Antibody changes against a MoaD/ThiS family protein

The starting design is an antibody Fv set against a MoaD/ThiS family protein from a Chloroflexota bacterium. All structures and effects described here come from computation, not from experiment.

Target: MAKVFVPALMRKLSNEEPVVDIPGKTLREVVNNLDDAYPGMKDLIIENGRVRPGLALAVDGVMSATGLMAKVPEDGEVHILPAIGGG

Starting design: VH: EVQLVQSGAELKKPGESLKISCKASGYDVLRSYIVWVRQMPGEGLEWMGSIHLLIDLIRYSLSFEGRVTFSVDKSTTTAYLQWSSLKVSDSAIYYCARRSNLRGGHYIFDPWGQGTLVTVSS VL: DIVMTQSPSSLSASVGDRVTITCRASQSIGDNLNWYQQKPGKAPKVLIYAADKLQSGIPSRFSGSGSGSHFTLTISSLQPEDFATYYCQEYDDDPRFTFGQGTKVEIK

Predicted structure:
């Protein structure tokens, strides 16, 4: 299970939980499984099959350069962050 | 018991406005999507779009964007479908349904409301 | 946009017949395909999801198969309650949804 860190603006959907445990081997799988557990999350993260321009995803503290194809370790941490300047 | 109950049949004239409703109950309504589906007389099903009841996140089908408006009343767990100016070609049965998320990024529409017949004639 | 084409548009069959309905997508959709049944004056109900998975409460005479762009719904032994119109439905990763035009199954 990856630990997914939900930003404050999205926590209405996770019942105010700031961290949730979600399975997945790629960011795409994690986002899909996050939406399975908390319907609506995917629409806040994904636009036209890609991470929304105002967001960035990080795996174990490293920003994903490969977008949704990035690998997620079994005990990995996924952060959903606002993208600011060149993010 | 999961239920979606739609407002009654409407008989309208071209140019009139209309707002029809879909009241959902028996599940975590606010944390799910409702979809709208049109069925024109003697024809198939057309997805019109989806709305998330808690966060007011709306996605319109390209065919319906700009032609209809979705809205919600969170306190009554009721979704609405609106026209500002009806046309004869809007005559159809309109269904609402819950969009259910399944494992692996799969989706179904289950259950459905009973449908609202809208007849627009001059 | 993805176009979904069902074949046939209608068919006549007798109780006990094996019925096959096909659905073709204009591009590959993996297994993102559902089958619905609609009886006159009633809302649709889901039979099959993810191309080949039987929804809870649906009789085992219904089955789905296919992947990519060609899909089949089969009714192994048609019953009187199975005379209805059948729709395939696809979705993409957004999701956005498209129904096939329908197949009407009538009593012979």

Numbering is sequential along each chain. In CDR-H2, heavy L54 rests on target K12, heavy I55 on target L13 and L44, and heavy R59 forms a salt bridge with target D43. CDR-H3 meets the helix carrying target D35 and D36, while light D93 pairs with target R28. Each mutant is compared with the template, the best design so far.

1. Heavy H106->K changes a CDR-H3 residue with no stable target contact. It is predicted to be neutral and is not kept. The lysine finds no partner either.

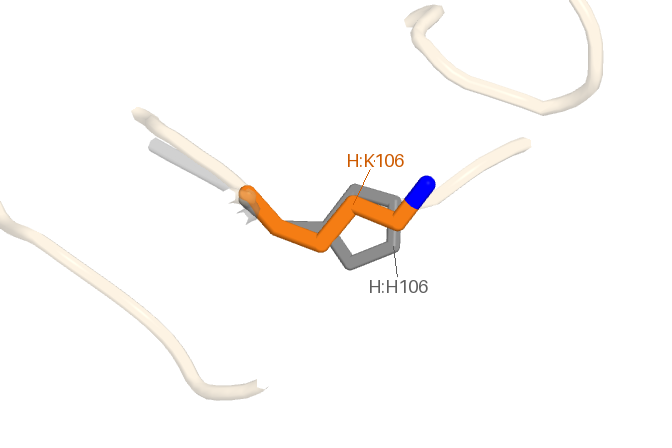
Heavy H106->K, with no target residue near enough to draw; close-ups show the old side chain in gray, the new in orange and target residues in blue. Here and below, any dashes link polar atoms that lie close in one sampled model; the discussion ignores those that don't recur across predictions.

2. Heavy R59->Y replaces the arginine paired with target D43. Predicted affinity falls. The mutant cannot be placed reliably, perhaps because tyrosine has no positive charge to offer the aspartate.

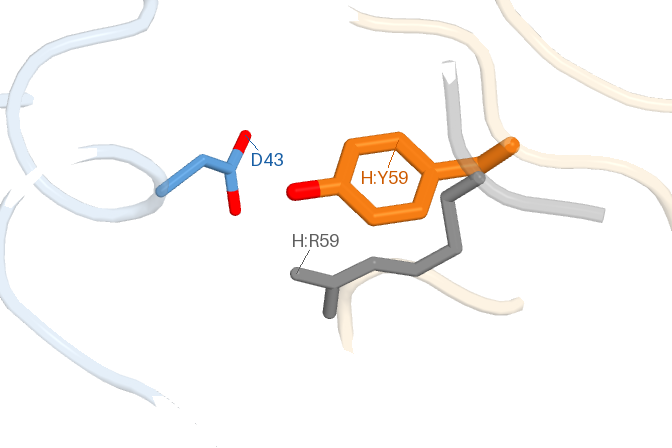
Heavy R59->Y with target D43.

3. Heavy L102->R changes a CDR-H3 residue that grazes target D36. This mutant outperforms in silico and becomes the template. Arginine also only grazes D36, but heavy N101 gains a hydrogen bond to that residue while leaving target P39. Positive charge may suit this acidic patch even without a salt bridge.

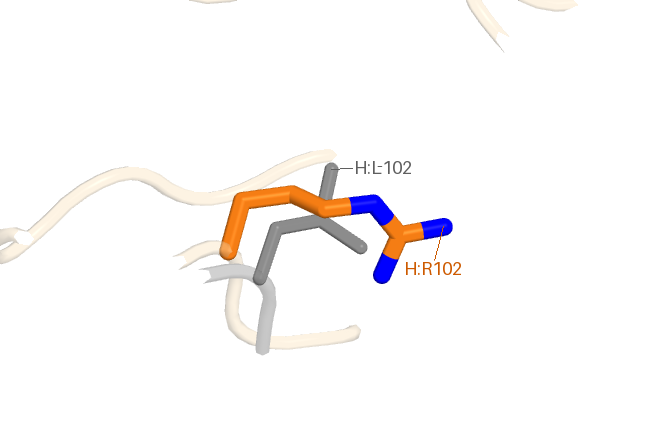
Heavy L102->R, with no target residue near enough to draw.

4. Heavy I55->Q and heavy N101->R come together. The isoleucine lies against target L13 and L44, and the asparagine hydrogen-bonds to target D35 and D36. The pair is predicted to be strongly deleterious. No dependable pose emerges, and this mutant alone cannot show which change is responsible.

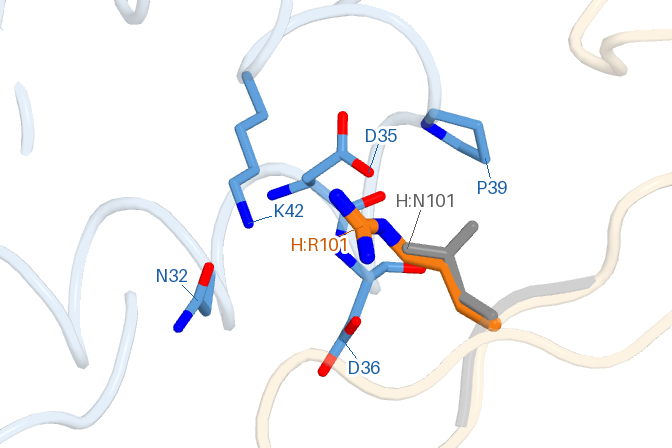
Heavy N101->R, laid onto the template's pose, with target N32, D35, D36, P39 and K42.

5. Heavy I58->T alters a CDR-H2 position without a lasting target contact. Predicted affinity holds steady, and the template stays. Threonine likewise sits outside the interface.

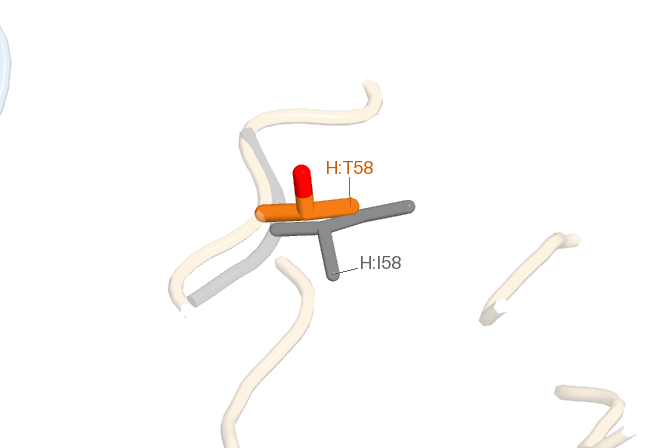
Heavy I58->T, with no target residue near enough to draw.

6. Heavy N101->R now comes alone, replacing the hydrogen-bond partner of target D35 and D36. Predicted affinity falls sharply. The pose is again uncertain, so this change could account for mutant 4 by itself. Despite its complementary charge, arginine is probably too long for this spot.

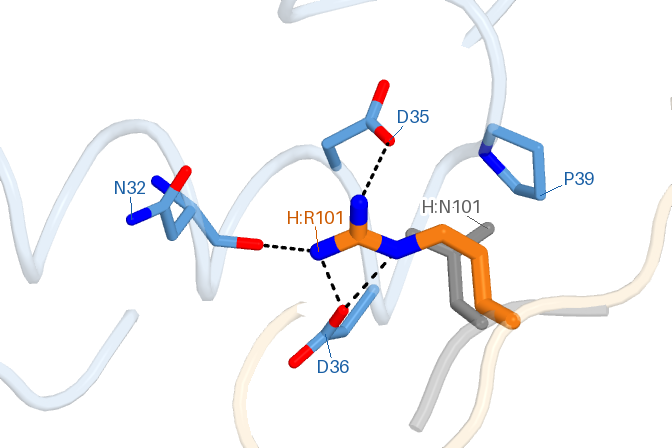
Heavy N101->R with target N32, D35, D36 and P39.

7. Heavy G105->L adds a side chain where CDR-H3 brushes target N32 and D36. This is expected to hurt badly. The model settles on no clear arrangement, suggesting that the loop needs glycine's small size or backbone freedom.

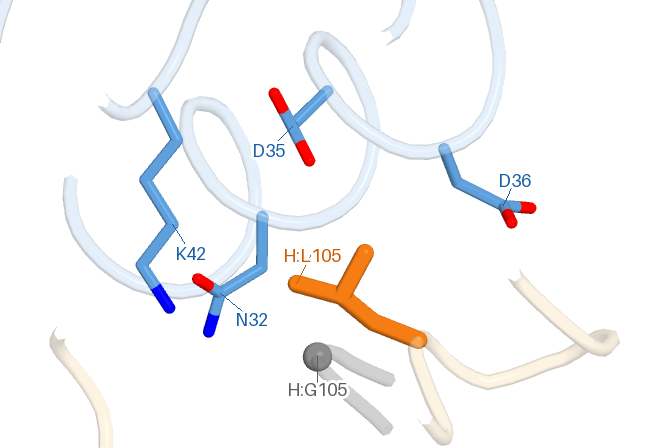
Heavy G105->L with target N32, D35, D36 and K42.

8. Heavy R31->K is combined with heavy L57->I. The CDR-H1 arginine hydrogen-bonds to target N15, and the CDR-H2 leucine leans on target D43. Together they are predicted to be neutral, and neither is kept. Both contacts survive, as might be expected of conservative changes. Lysine also reaches target L13, isoleucine target L44, and heavy I55 target G40, without evident benefit.

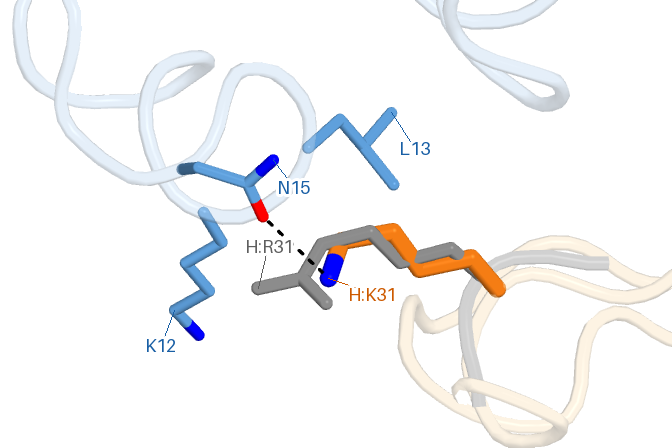
Heavy R31->K with target K12, L13 and N15.

9. Heavy N101->Q lengthens the amide that bonds to target D35 and D36 by one methylene. The mutant underperforms in silico. Its placement is uncertain, and alongside the arginine result this suggests that asparagine's short reach matters.

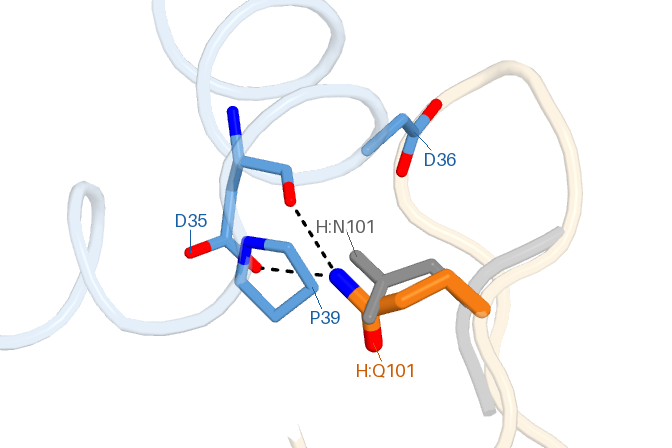
Heavy N101->Q with target D35, D36 and P39.

10. Light P95->G changes a CDR-L3 proline that makes no consistent target contact. It is predicted to be beneficial and is carried forward. Glycine makes none either, but heavy Y107 gains a hydrogen bond to target D35, and light D93 trades its backbone hydrogen bond with target K42 for packing against it. A more flexible loop may let its neighbours settle better.

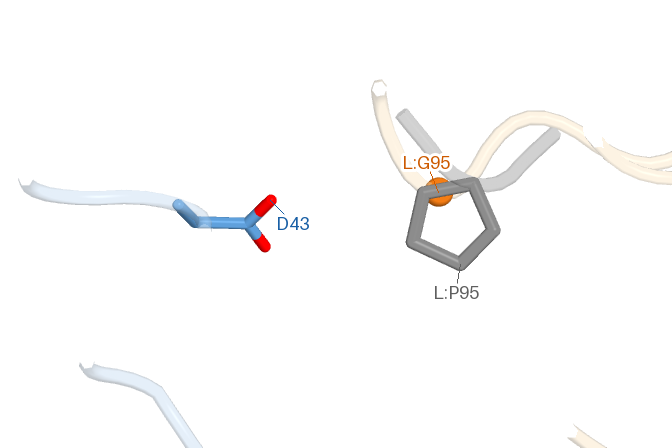
Light P95->G with target D43.

11. Heavy R59->Q puts an uncharged polar residue in place of the salt-bridge partner of target D43. Predicted affinity falls steeply. Glutamine keeps no regular contact with the target. As with tyrosine, the lost charge pair is the likely cause.

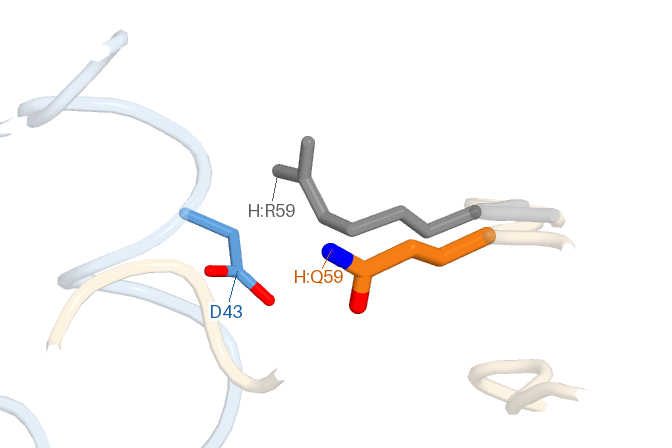
Heavy R59->Q with target D43.

12. Heavy Y107->I removes the CDR-H3 hydroxyl that bonds to target D35. In silico the mutant performs on a par with the template, which stays. Isoleucine only skims D35, but heavy R99 gains a salt bridge to target D43 and the heavy G105 backbone bonds to target D36, possibly compensating.

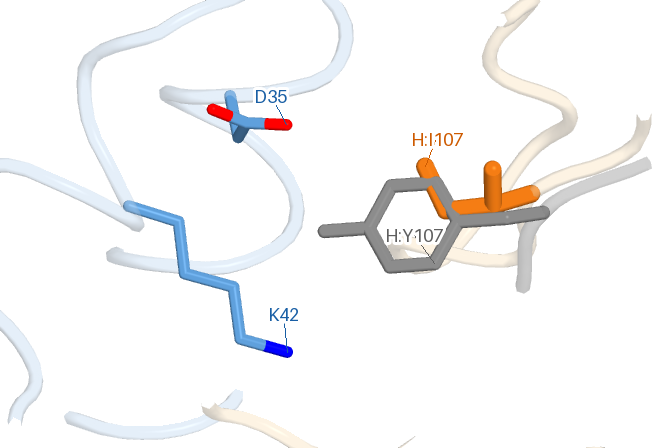
Heavy Y107->I with target D35 and K42.

13. Heavy R31->T shortens a side chain that lies against target N15 and hydrogen-bonds to it. The change is predicted to be deleterious. Threonine merely brushes target P39, and heavy Y107 loses its bond to target D35. Since lysine was tolerated in mutant 8, length or positive charge seems useful here.

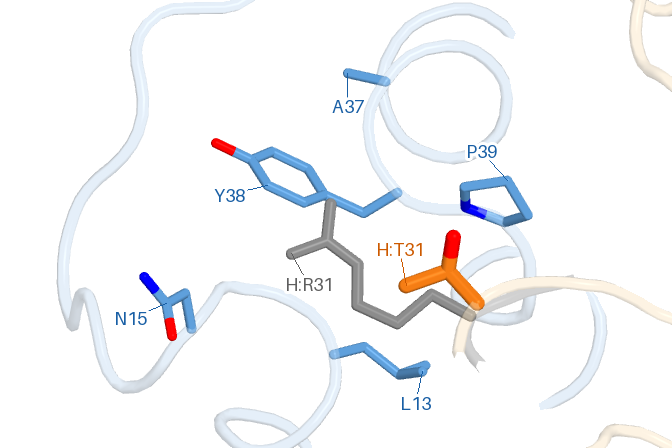
Heavy R31->T with target L13, N15, A37, Y38 and P39.

14. Heavy L54->R comes with light D94->G. The leucine rests on target K12, and the CDR-L3 aspartate hydrogen-bonds to the backbone of target N48. The mutant underperforms by a wide margin in silico. Arginine bonds to the K12 backbone, glycine only grazes target D43, and heavy R31 shifts from target N15 to the backbone of target A37. Like charge near K12 or the lost N48 bond could be responsible, but the two cannot be separated.

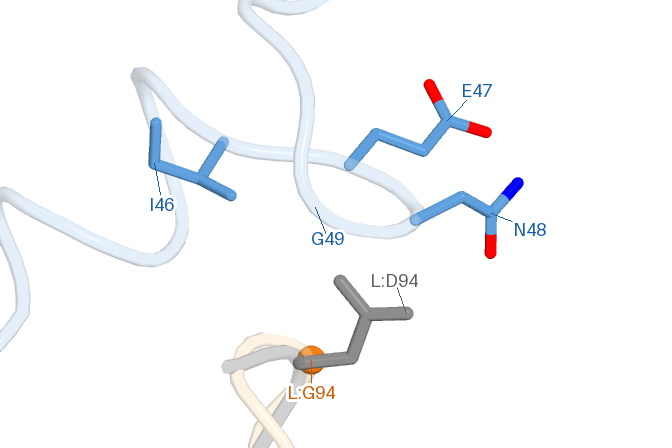
Light D94->G with target I46, E47, N48 and G49.

15. Heavy I55->F enlarges the hydrophobic residue lying on target L13 and L44. It is expected to hurt. Phenylalanine keeps both partners, and heavy L57 even adds contacts with target G40 and L44. The contacts do not explain the loss, though the ring may fit less well.

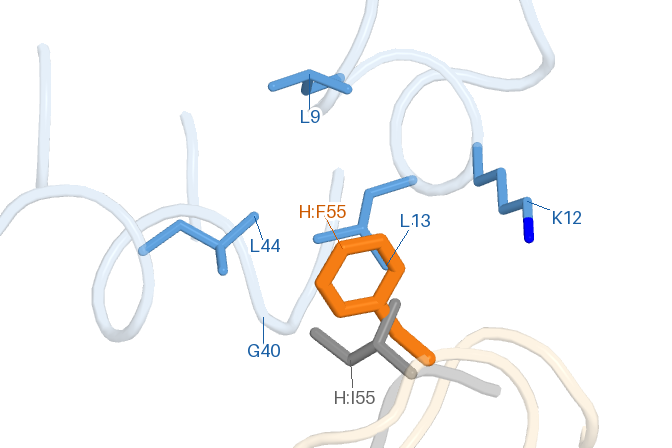
Heavy I55->F with target L9, K12, L13, G40 and L44.

16. Light D94->K reverses the charge of the residue bonded to the backbone of target N48. Predicted affinity falls. Lysine lies against N48 without that bond, and light D93 loses its salt bridges to target R28 and K42. With the glycine mutant in mind, aspartate probably helps hold CDR-L3 in place.

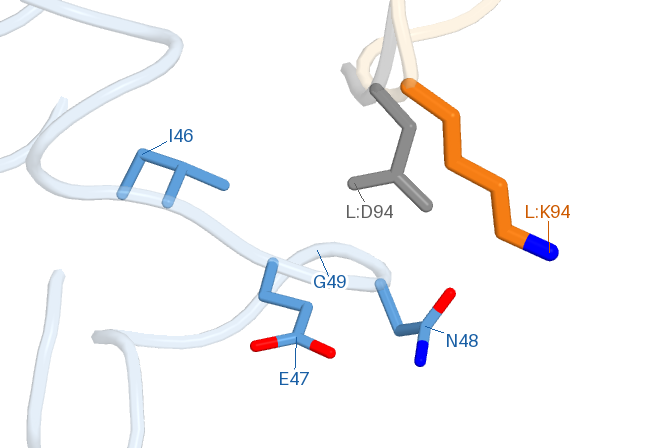
Light D94->K with target I46, E47, N48 and G49.

17. Heavy Y33->V trims a CDR-H1 residue that covers target G40 and hydrogen-bonds to target D43. Predicted affinity rises, giving a new template. Valine makes only glancing contact with G40, and heavy L54 leaves target K12. However, heavy R99 gains a salt bridge to D43, heavy H52 meets target L13, and light D94 meets target E47. Removing the ring may make room for these contacts.

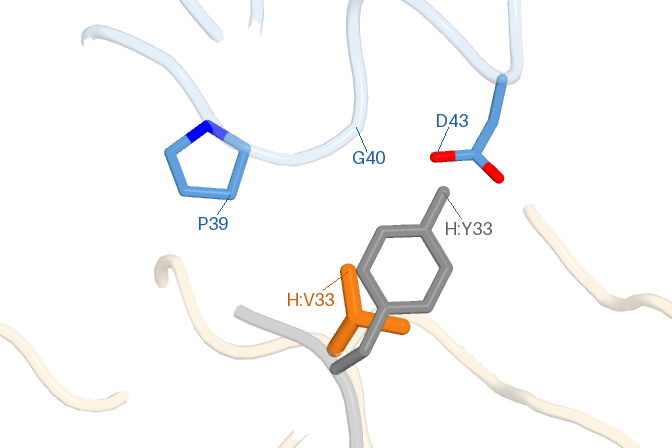
Heavy Y33->V with target P39, G40 and D43.

18. Heavy R103->K and heavy H106->K both lie in CDR-H3, where the arginine grazes target D36 and the histidine has no stable partner. The pair is expected to help and is kept. Both lysines only skim D36, but the backbones of heavy G104 and G105 gain hydrogen bonds to it. Heavy G105 also bonds to target K42, which light D93 no longer rests against. The loop may sit better, though neither change earns sole credit: H106->K was neutral on an earlier template, and R103->K is untested alone.

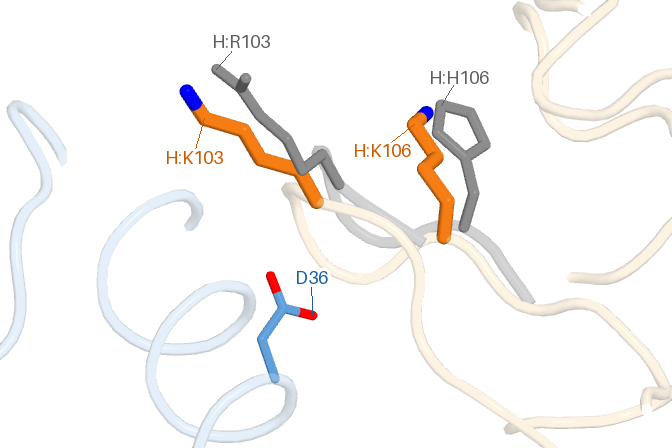
Heavy R103->K and H106->K with target D36.

Mutant 18 is the best design overall, carrying heavy Y33->V, L102->R, R103->K and H106->K plus light P95->G. It far outperforms the start in silico, and its interface is modelled with confidence.

Final design: VH: EVQLVQSGAELKKPGESLKISCKASGYDVLRSVIVWVRQMPGEGLEWMGSIHLLIDLIRYSLSFEGRVTFSVDKSTTTAYLQWSSLKVSDSAIYYCARRSNRKGGKYIFDPWGQGTLVTVSS VL: DIVMTQSPSSLSASVGDRVTITCRASQSIGDNLNWYQQKPGKAPKVLIYAADKLQSGIPSRFSGSGSGSHFTLTISSLQPEDFATYYCQEYDDDGRFTFGQGTKVEIK

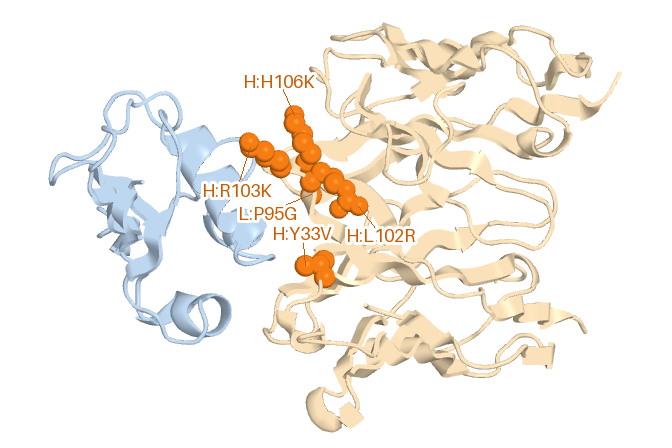
The final complex, with the target in pale blue, the binder in pale orange and side chains that differ from the start as orange spheres.

For this target, the predictions favor positive charge at D43, supplied by heavy R59 and R99, with a small residue at heavy 33. Target D35 and D36 suit the short amide of heavy N101 and the backbones of heavy G104 and G105, with basic side chains nearby. The hydrophobic patch at target L13 and L44 prefers isoleucine to phenylalanine at heavy 55, and heavy 31 does best with a long, basic residue. Light D93 and D94 should stay acidic, facing target R28 and the N48 loop, with glycine at light 95. The predictions argue against removing the charge at heavy 59, lengthening heavy 101, adding bulk at heavy 105, or making light 94 basic.